User: The target here is an HTH-like domain-containing protein from Ruminococcus, possibly one domain of a longer chain. The binder is a nanobody of 112 residues.
Target sequence: MKGAIFMKQIFVLTYNYTNKKLAQMAIACVIRCRSTHGKQLRVRDIIEMNRPGLYQQLSRGDKCRVGRAVSKLYNQGMLPHLTKGKKKGSTNTYFC
Starting nanobody sequence: EVQLVESGGGLVQAGGSLRLSCVASGIIDDDDLMAWYRQPPGNERDWVATIVGSILDYADSVKGRFTVSRDNAKNTLYLQMNSLEPEDTATYYCWDYDEDIWGQGTLVTVSS

Co-folded model of the target and the binder:
Amino acid sequence: MKGAIFMKQIFVLTYNYTNKKLAQMAIACVIRCRSTHGKQLRVRDIIEMNRPGLYQQLSRGDKCRVGRAVSKLYNQGMLPHLTKGKKKGSTNTYFC
Amino acid sequence: EVQLVESGGGLVQAGGSLRLSCVASGIIDDDDLMAWYRQPPGNERDWVATIVGSILDYADSVKGRFTVSRDNAKNTLYLQMNSLEPEDTATYYCWDYDEDIWGQGTLVTVSS
């Protein structure tokens, strides 16, 4: 019990520290997005359109963090240039 | 814990300039994502400018007139606003992504 909890706690701490800067760079791509050319795009598509290759550098966990961060910012009114589109499967889309 | 305090707002005639400051009272990372937003009277908050690391970006309506910069020695984010127009009238807010905090804002009024 103790060892398993300790290993999970260490993983969370190191993972969170590593993901901060990656999420910030990916979020900046979404903030700067000026047009999706009439297409409803997933966050990954917006990031790749603005900075090709950036999304592929994110870990699987970072990709999830970025998606949640964009949803949070959208709900807080921080992304006023975007409109929420229809989901693609379970994934949110946006357009502008 | 971090607090942000904006200053430098005021009344200015069209064509004039102002420099806004946002001072952080706690530790922030030199590369942190920070942004300026503005809220015109009776309208929603609107994005103005972003800085993260060496990347700078601006809304089309202010590009070429506004410049965001950071002085890490002073824990201060700046917004230099030139060639001001009446449409720039708004309360300007500084925002830090990591802490998810805003300042209380500084009012800029541009008269024609």
């Amino acid at each position: 019990m103790k060892g398993a909890i300790f290993m999970k706690q260490i993983f969370v701490l190191t993972y969170n520290y590593t993901n901060k800067k990656l999420a910030q760079m990916a979020i900046a791509c979404v903030i700067r997005c000026r047009s999706t050319h009439g297409k409803q795009l997933r966050v990954r598509d917006i990031i790749e359109m603005n900075r090709p290759g950036l999304y592929q550098q994110l870990s699987r966990g970072d990709k999830c963090r970025v998606g949640r961060a964009v949803s949070k910012l959208y709900n807080q009114g921080m992304l006023p240039h975007l409109t929420k589109g229809k989901k693609k499967g379970s994934t949110n889309t946006y357009f502008c | 814990e971090v607090q942000l305090v904006e200053s430098g707002g005021g009344l200015v005639q069209a064509g004039g300039s102002l420099r806004l400051s946002c001072v952080a009272s706690g530790i922030i990372d030199d590369d942190d994502l920070m942004a300026w937003y503005r809220q015109p009277p009776g309208n929603e908050r609107d994005w103005v400018a972003t800085i993260v690391g060496s990347i700078l970006d601006y809304a089309d309506s202010v590009k070429g007139r506004f410049t965001v910069s950071r002085d890490n020695a002073k824990n201060t984010l700046y917004l230099q606003m030139n060639s001001l127009e009446p449409e720039d009238t708004a309360t300007y807010y500084c925002w830090d992504y990591d802490e998810d905090i805003w300042g209380q804002g500084t009012l800029v009024t541009v008269s024609s």
What does the binding site look like, and how does the starting design sit on it?

Reply: Everything here about structure and binding is a computer prediction; none of it has been measured. The site lies mostly on target helices, with Lys20, Lys21, Gln24, Ile27, Ala28, Ile31 and Arg32 in one stretch and Ala69, Lys72 and Leu73 in another. Loop residues such as Tyr17, Arg34 and Met78 border it. It is therefore a greasy patch ringed by positive charge.

The starting nanobody is modelled with acidic residues facing that charge: Asp31 and Asp32 in CDR1 pair with the target's Lys21 and Lys20, Asp57 in CDR2 with Arg34, and Asp98 and Asp100 in CDR3 with Lys20 and Lys72. Its Trp95 and Tyr97, both in CDR3, cover Leu73, Met78 and Ala69 of the target, while Ile55 in CDR2 lies against Arg32 and framework Tyr37 against Met78. This design is the first reference.

User: Take CDR3 first. A colleague thinks the Tyr97 to Arg candidate binds the target more poorly than the reference. Is that so?

Reply: Yes, your colleague's view matches the prediction: binding is expected to be weaker, and the reference stays. Tyr97 rests on the target's Ala69. With Arg, the model gives no reliable placement for the side chain. A likely reason is that a positive charge suits this lysine-rich surface less well than a neutral aromatic ring.

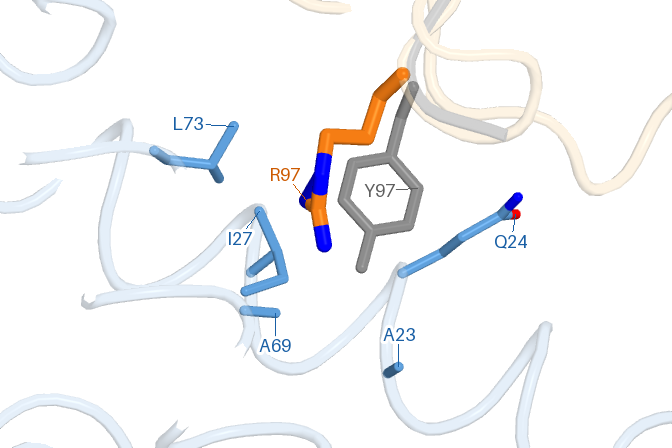
Tyr97 to Arg on the earlier pose: old side chain gray, new one orange, and target residues Ala23, Gln24, Ile27, Ala69 and Leu73 blue. These views use one predicted model apiece and draw its polar contacts as dashes; the text counts only contacts that most of the models share.

User: True or false: Tyr97 to Trp would outperform the reference.

Reply: False; it is predicted to underperform, so the reference is unchanged. The contact between Tyr97 and the target's Ala69 is again replaced by a position the model cannot settle. Trp is aromatic too, so aromaticity alone does not seem to be enough; its larger size may be the problem.

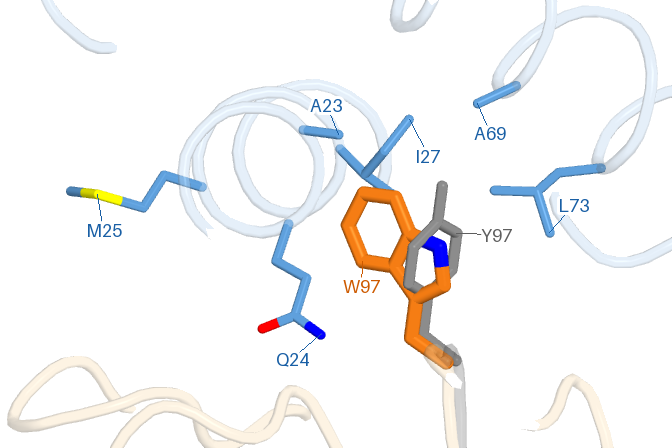
Tyr97 to Trp on the earlier pose, with target residues Ala23, Gln24, Met25, Ile27, Ala69 and Leu73.

User: Is the double replacement Leu33 to His with Asp98 to Asn deleterious to binding?

Reply: Yes, deleterious by prediction, and the reference is kept. Leu33, in CDR1, only grazes the target's Ile27 and Ile31, while Asp98 pairs with its Lys20. Neither new side chain is placed with confidence. Asn has no charge to offer Lys20, and His is more polar than Leu, but the two changes came together, so the loss cannot be assigned to either.

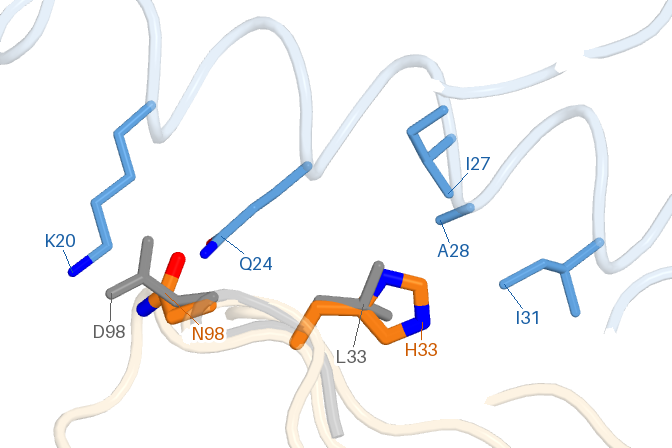
Leu33 to His and Asp98 to Asn on the earlier pose, with target residues Lys20, Gln24, Ile27, Ala28 and Ile31.

User: My colleague also expects Asp57 to Glu, in CDR2, to bind more poorly than the reference. Is that right?

Reply: Yes, the computed ranking is lower, and the reference remains. Asp57 forms a salt bridge with the target's Arg34, and the model finds no dependable equivalent for Glu. The charge is the same, so the longer side chain is the likelier culprit.

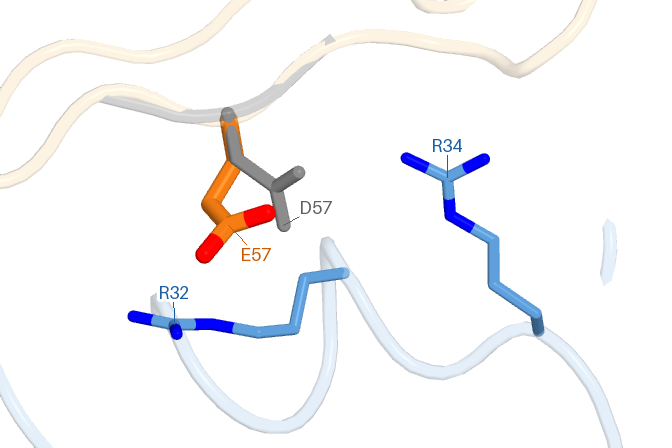
Asp57 to Glu on the earlier pose, with target residues Arg32 and Arg34.

User: True or false: Asp31 to Gln together with Asp100 to Tyr would outperform the reference.

Reply: False; the two are predicted to tie, and the reference is retained. Asp31 pairs with the target's Lys21 and Asp100 with its Lys72, and neither replacement has a well-defined contact. Perhaps neither salt bridge matters much here, though a gain at one position could also be hiding a loss at the other.

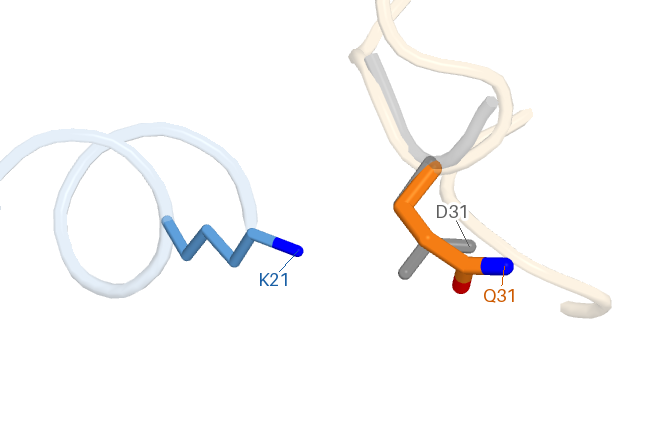
Asp31 to Gln on the earlier pose, with target residue Lys21.

User: Back at position 57, is Asp57 to Val deleterious?

Reply: Yes, it is predicted to be, and the reference stands. Val cannot form the salt bridge that Asp57 makes with the target's Arg34, and its own position is uncertain. Losing the negative charge beside arginines is a plausible cause.

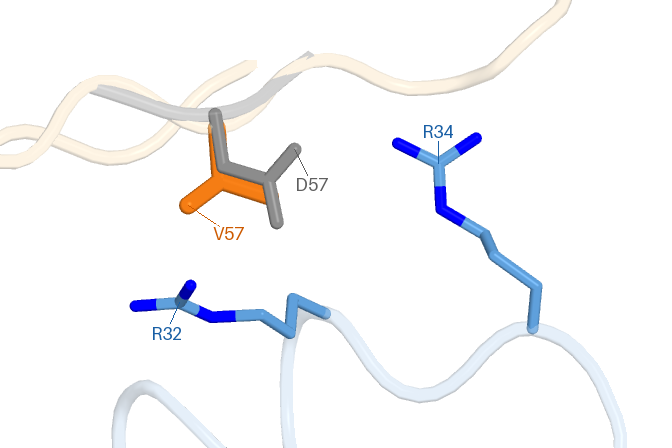
Asp57 to Val on the earlier pose, with target residues Arg32 and Arg34.

User: Is it true, as my colleague thinks, that Glu99 to Leu, in CDR3, binds more poorly than the reference?

Reply: No, it is predicted to bind better, and it becomes the new reference. The contacts do not clearly explain why: neither Glu99 nor Leu99 holds a steady contact with the target. The one change noted is elsewhere, where the binder's Asp29, in CDR1, gains a salt bridge with the target's Lys20.

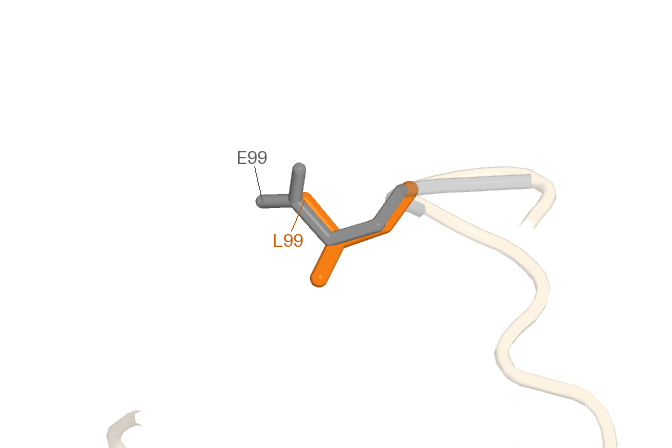
Glu99 to Leu, the old binder laid on the new pose, with no target residue close enough to be drawn.

User: True or false: Trp95 to Tyr would outperform this new reference.

Reply: False; it is expected to fall far behind, so the reference does not change. Trp95, in CDR3, now lies against the target's Lys72, Gln76 and Met78, and the model cannot place Tyr there with confidence. Tyr is aromatic but smaller and more polar, so it probably covers this patch less well.

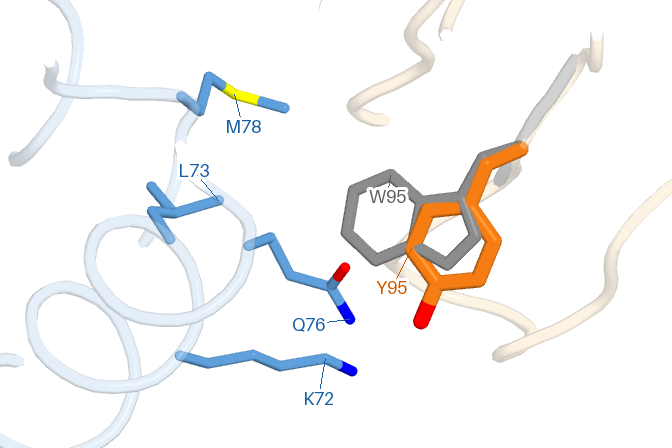
Trp95 to Tyr on the earlier pose, with target residues Lys72, Leu73, Gln76 and Met78.

User: Is Asp32 to Gly, in CDR1, deleterious to binding?

Reply: No; it is predicted to be strongly advantageous, and it becomes the reference. This happens despite the loss of Asp32's salt bridge with the target's Lys20; Gly32 makes only slight contact with Lys21 and Gln24. One possible reason is that having no side chain here lets the loop fit the helix better.

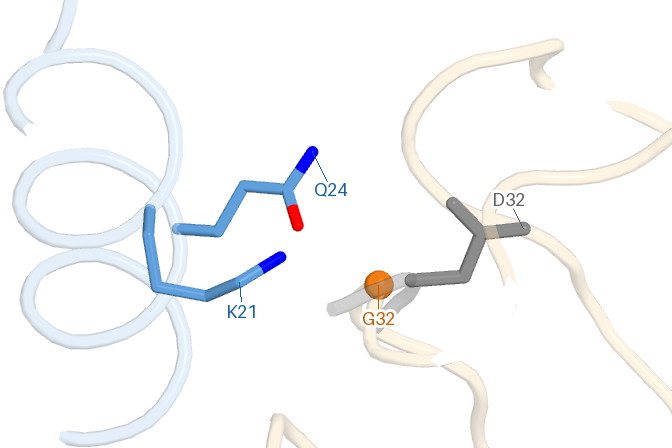
Asp32 to Gly, the old binder laid on the new pose, with target residues Lys21 and Gln24.

User: My colleague thinks Ser54 to Lys, in CDR2, binds more poorly than the reference. Is that true?

Reply: No, predicted binding is comparable, and the reference is not replaced. Ser54 has no steady contact, whereas Lys54 gains a hydrogen bond to the target's Tyr17. That bond comes from the binder's backbone, not the lysine side chain, so the new charge does no visible work.

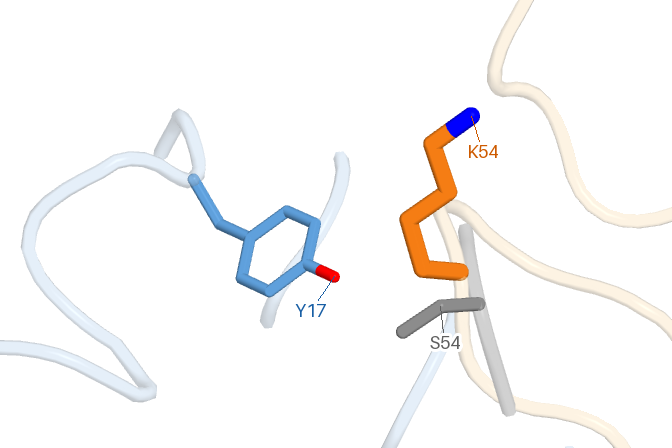
Ser54 to Lys, with target residue Tyr17.

User: True or false: Ile28 to Leu with Gly32 to Thr, both in CDR1, would outperform the reference.

Reply: False; the pair is predicted to do far worse, and the reference holds. Residue 28 has no steady contact before or after. Gly32 lightly touches the target's Lys21 and Gln24, while Thr32 touches only Gln24. Thr's added bulk may disturb the loop, but the pairing leaves the blame unassigned.

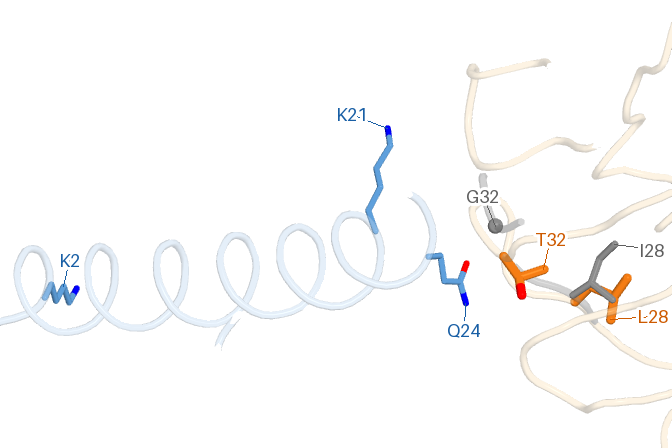
Gly32 to Thr and Ile28 to Leu, with target residues Lys2, Lys21 and Gln24.

User: Is Leu33 to Asn combined with Tyr97 to Thr deleterious?

Reply: Yes, severely so by prediction, and the reference is unaffected. In the current reference, Leu33 and Tyr97 both cover the target's Gln24 and Ile27, and Leu33's backbone also hydrogen-bonds to Gln24. Neither replacement is confidently placed. Both are smaller, and Asn is polar, so greasy cover over Ile27 is probably lost; the share due to each is unknown.

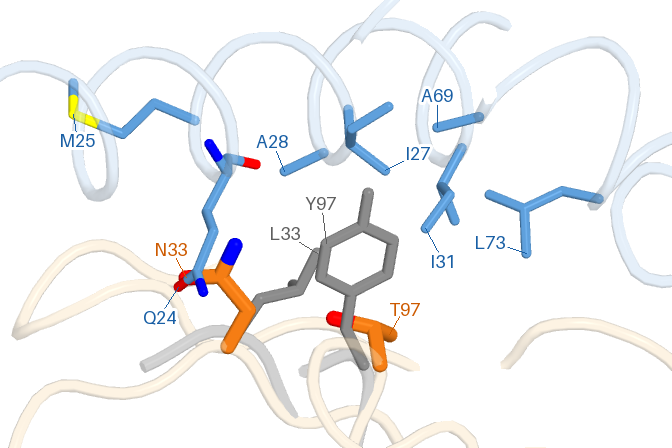
Leu33 to Asn and Tyr97 to Thr on the earlier pose, with target residues Gln24, Met25, Ile27, Ala28, Ile31, Ala69 and Leu73.

User: Does the Asp29 to Gly candidate bind more poorly than the reference, as my colleague believes?

Reply: Yes, much more poorly according to the prediction, so the reference stays in place. Asp29 forms a salt bridge with the target's Lys21, and Gly29 has no steady contact. The binder's neighbouring Asp31 also loses its packing and salt bridge with Lys21. Removing a negative charge next to a lysine fits the result.

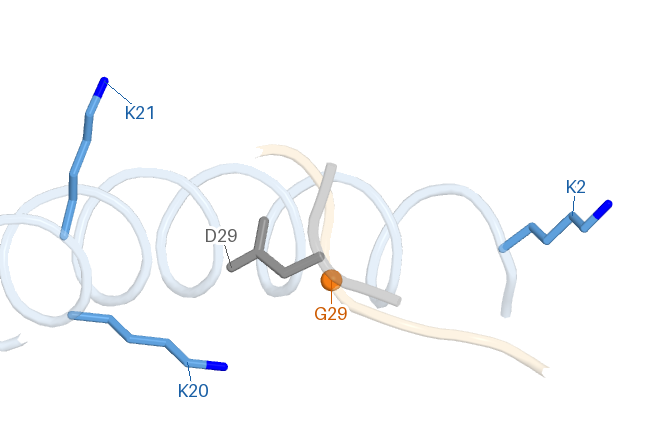
Asp29 to Gly, with target residues Lys2, Lys20 and Lys21.

User: True or false: Thr50 to Ile, in CDR2, would outperform the reference.

Reply: False; a tie is predicted, and the reference is kept. Thr50 just reaches the target's Ala28 and Ile31, and the greasier Ile50 packs against both. The binder's Asp46 also gains contact with Pro80, and its Trp47 side chain a hydrogen bond to the backbone of Ile31. The contacts do not show why these gains bring no advantage.

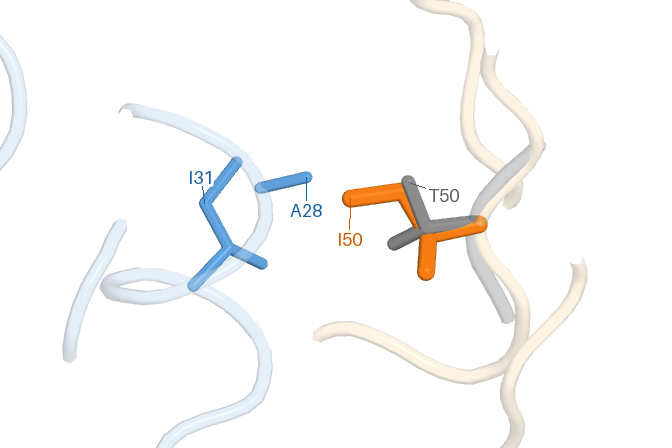
Thr50 to Ile, with target residues Ala28 and Ile31.

User: Is Leu33 to Ile, on its own, deleterious?

Reply: Yes, strongly so in the prediction, and the reference survives. Leu33 packs on the target's Gln24 and Ile27, with its backbone bonded to Gln24; Ile33 has no trustworthy placement. Ile is just as greasy and the same size, so the difference in side-chain shape probably matters.

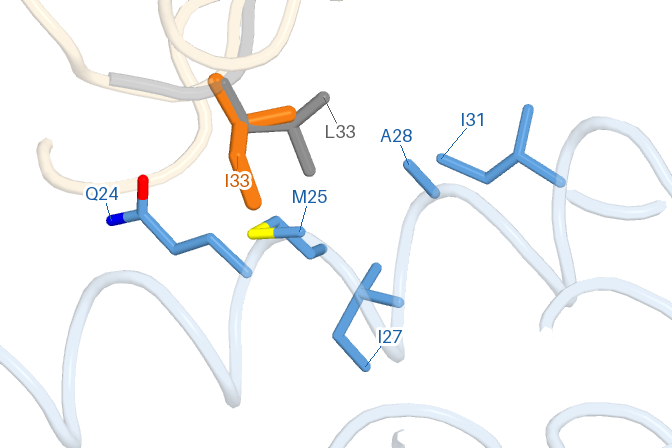
Leu33 to Ile on the earlier pose, with target residues Gln24, Met25, Ile27, Ala28 and Ile31.

User: And is my colleague correct that Leu33 to Ala binds more poorly than the reference?

Reply: Yes, far more poorly by prediction; the reference carries on. The same Leu33 contacts with the target's Gln24 and Ile27 are at stake, and Ala33 cannot be positioned reliably. Ala is nonpolar but small, so it likely leaves part of the greasy surface uncovered.

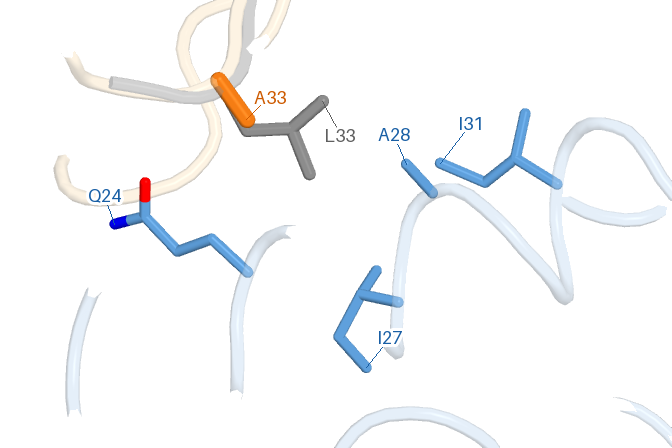
Leu33 to Ala on the earlier pose, with target residues Gln24, Ile27, Ala28 and Ile31.

User: True or false: Leu33 to Thr would outperform the reference.

Reply: False; it is predicted to trail by a wide margin, and the reference is untouched. Once more the packing on the target's Gln24 and Ile27 has no dependable substitute. Thr is smaller and more polar than Leu, which suits a greasy contact poorly.

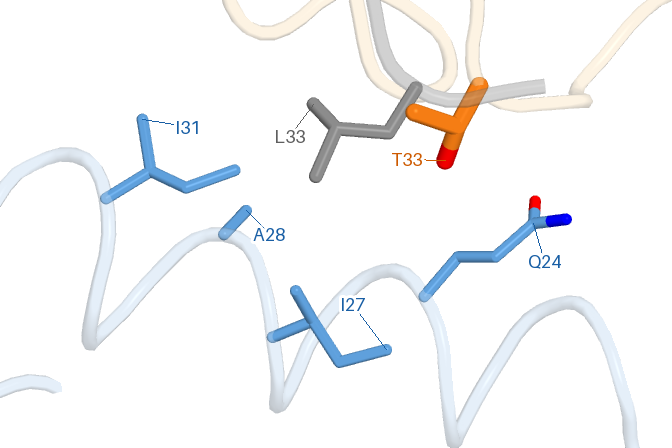
Leu33 to Thr, with target residues Gln24, Ile27, Ala28 and Ile31.

User: Is Ser54 to Lys together with Asp100 to Ser deleterious to binding?

Reply: No; the pair is predicted to be advantageous and becomes the reference. Lys54 only brushes the target's Tyr17, and Ser100 gives up Asp100's salt bridge with Lys72 for a slight touch. Elsewhere, the binder's Thr50 now packs on Ile31, Val52 on Lys21, and Asp98 hydrogen-bonds to Gln24. Ser54 to Lys alone came out level, so the gain seems to need Asp100 to Ser, alone or in combination.

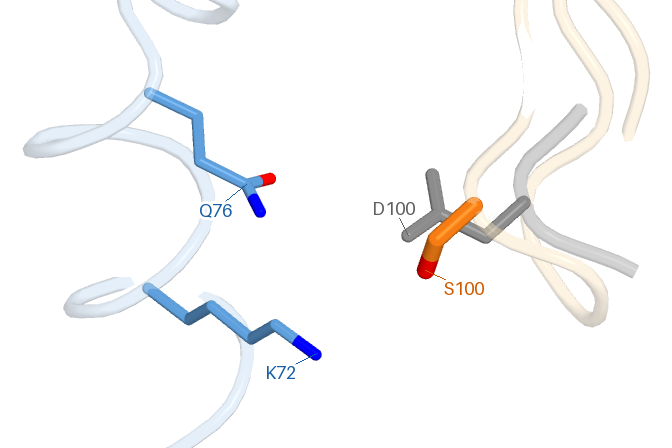
Asp100 to Ser, with target residues Lys72 and Gln76.

User: Does Thr50 to Tyr bind more poorly than this reference, as my colleague suspects?

Reply: No, predicted binding is about equal, and the reference stays. Tyr50 trades Thr50's packing on the target's Ile31 for contact with Ala28 and Arg32. The binder's Asp46 gains a salt bridge with Arg34, but Trp47 loses its packing on Arg34, Asp57 its packing on Arg32, and Asp98 its hydrogen bond to Gln24. Gains and losses may simply offset each other.

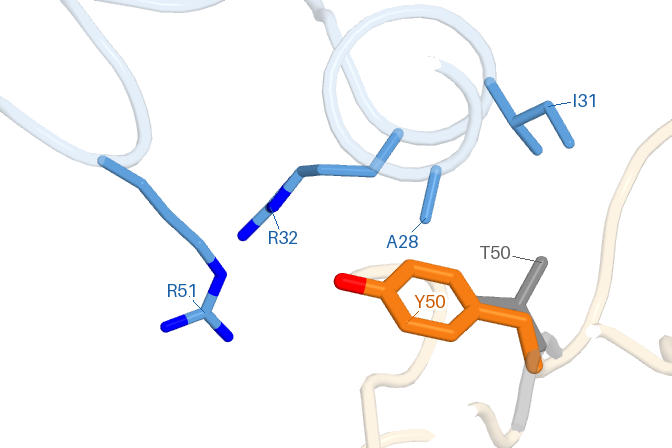
Thr50 to Tyr, with target residues Ala28, Ile31, Arg32 and Arg51.

User: Which design is the overall best, then?

Reply: The reference carrying Glu99 to Leu, Asp32 to Gly, Ser54 to Lys and Asp100 to Ser. It is predicted to bind far better than the starting design, and its modelled interface is confident.
Final nanobody sequence: EVQLVESGGGLVQAGGSLRLSCVASGIIDDDGLMAWYRQPPGNERDWVATIVGKILDYADSVKGRFTVSRDNAKNTLYLQMNSLEPEDTATYYCWDYDLSIWGQGTLVTVSS

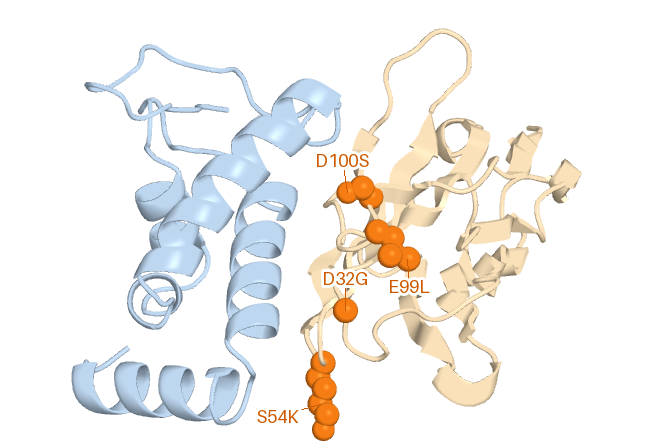
The whole final complex, target pale blue and binder pale orange, with the side chains that differ from the start shown as orange spheres.

User: What does this target want from a binder?

Reply: The predictions favor a greasy centre with a few well-placed acids around it. Leu33 is the clearest case: Ile, Ala and Thr each cost a great deal, and His and Asn also fared badly, though in pairs. Keep Trp95 as a large aromatic over the target's Leu73 and Met78, since even Tyr is predicted to be much worse. Keep Tyr97 over Gln24 and Ile27; Arg and Trp both rank lower, as does Thr alongside a change at Leu33.

Among the acids, Asp29 matters for the target's Lys20 and Lys21, and Asp57 for its arginines, where neither Glu nor Val replaces it. Asp98 contacts Lys20 and Gln24, but it was tested only alongside a change at Leu33, so its importance is less certain.

More acid is not always better. Gly is favored over Asp at position 32, and Leu over Glu at 99. Ser at 100 looks favorable, though only in combination with Lys54. Thr at 32 is a risk, again seen only in a pair. Position 50 tolerates Thr, Ile or Tyr, so it offers freedom but no predicted gain so far. The things to avoid are polar or undersized side chains at 33, any of the tested swaps at 95 or 97, and the assumption that each added contact or salt bridge will improve binding.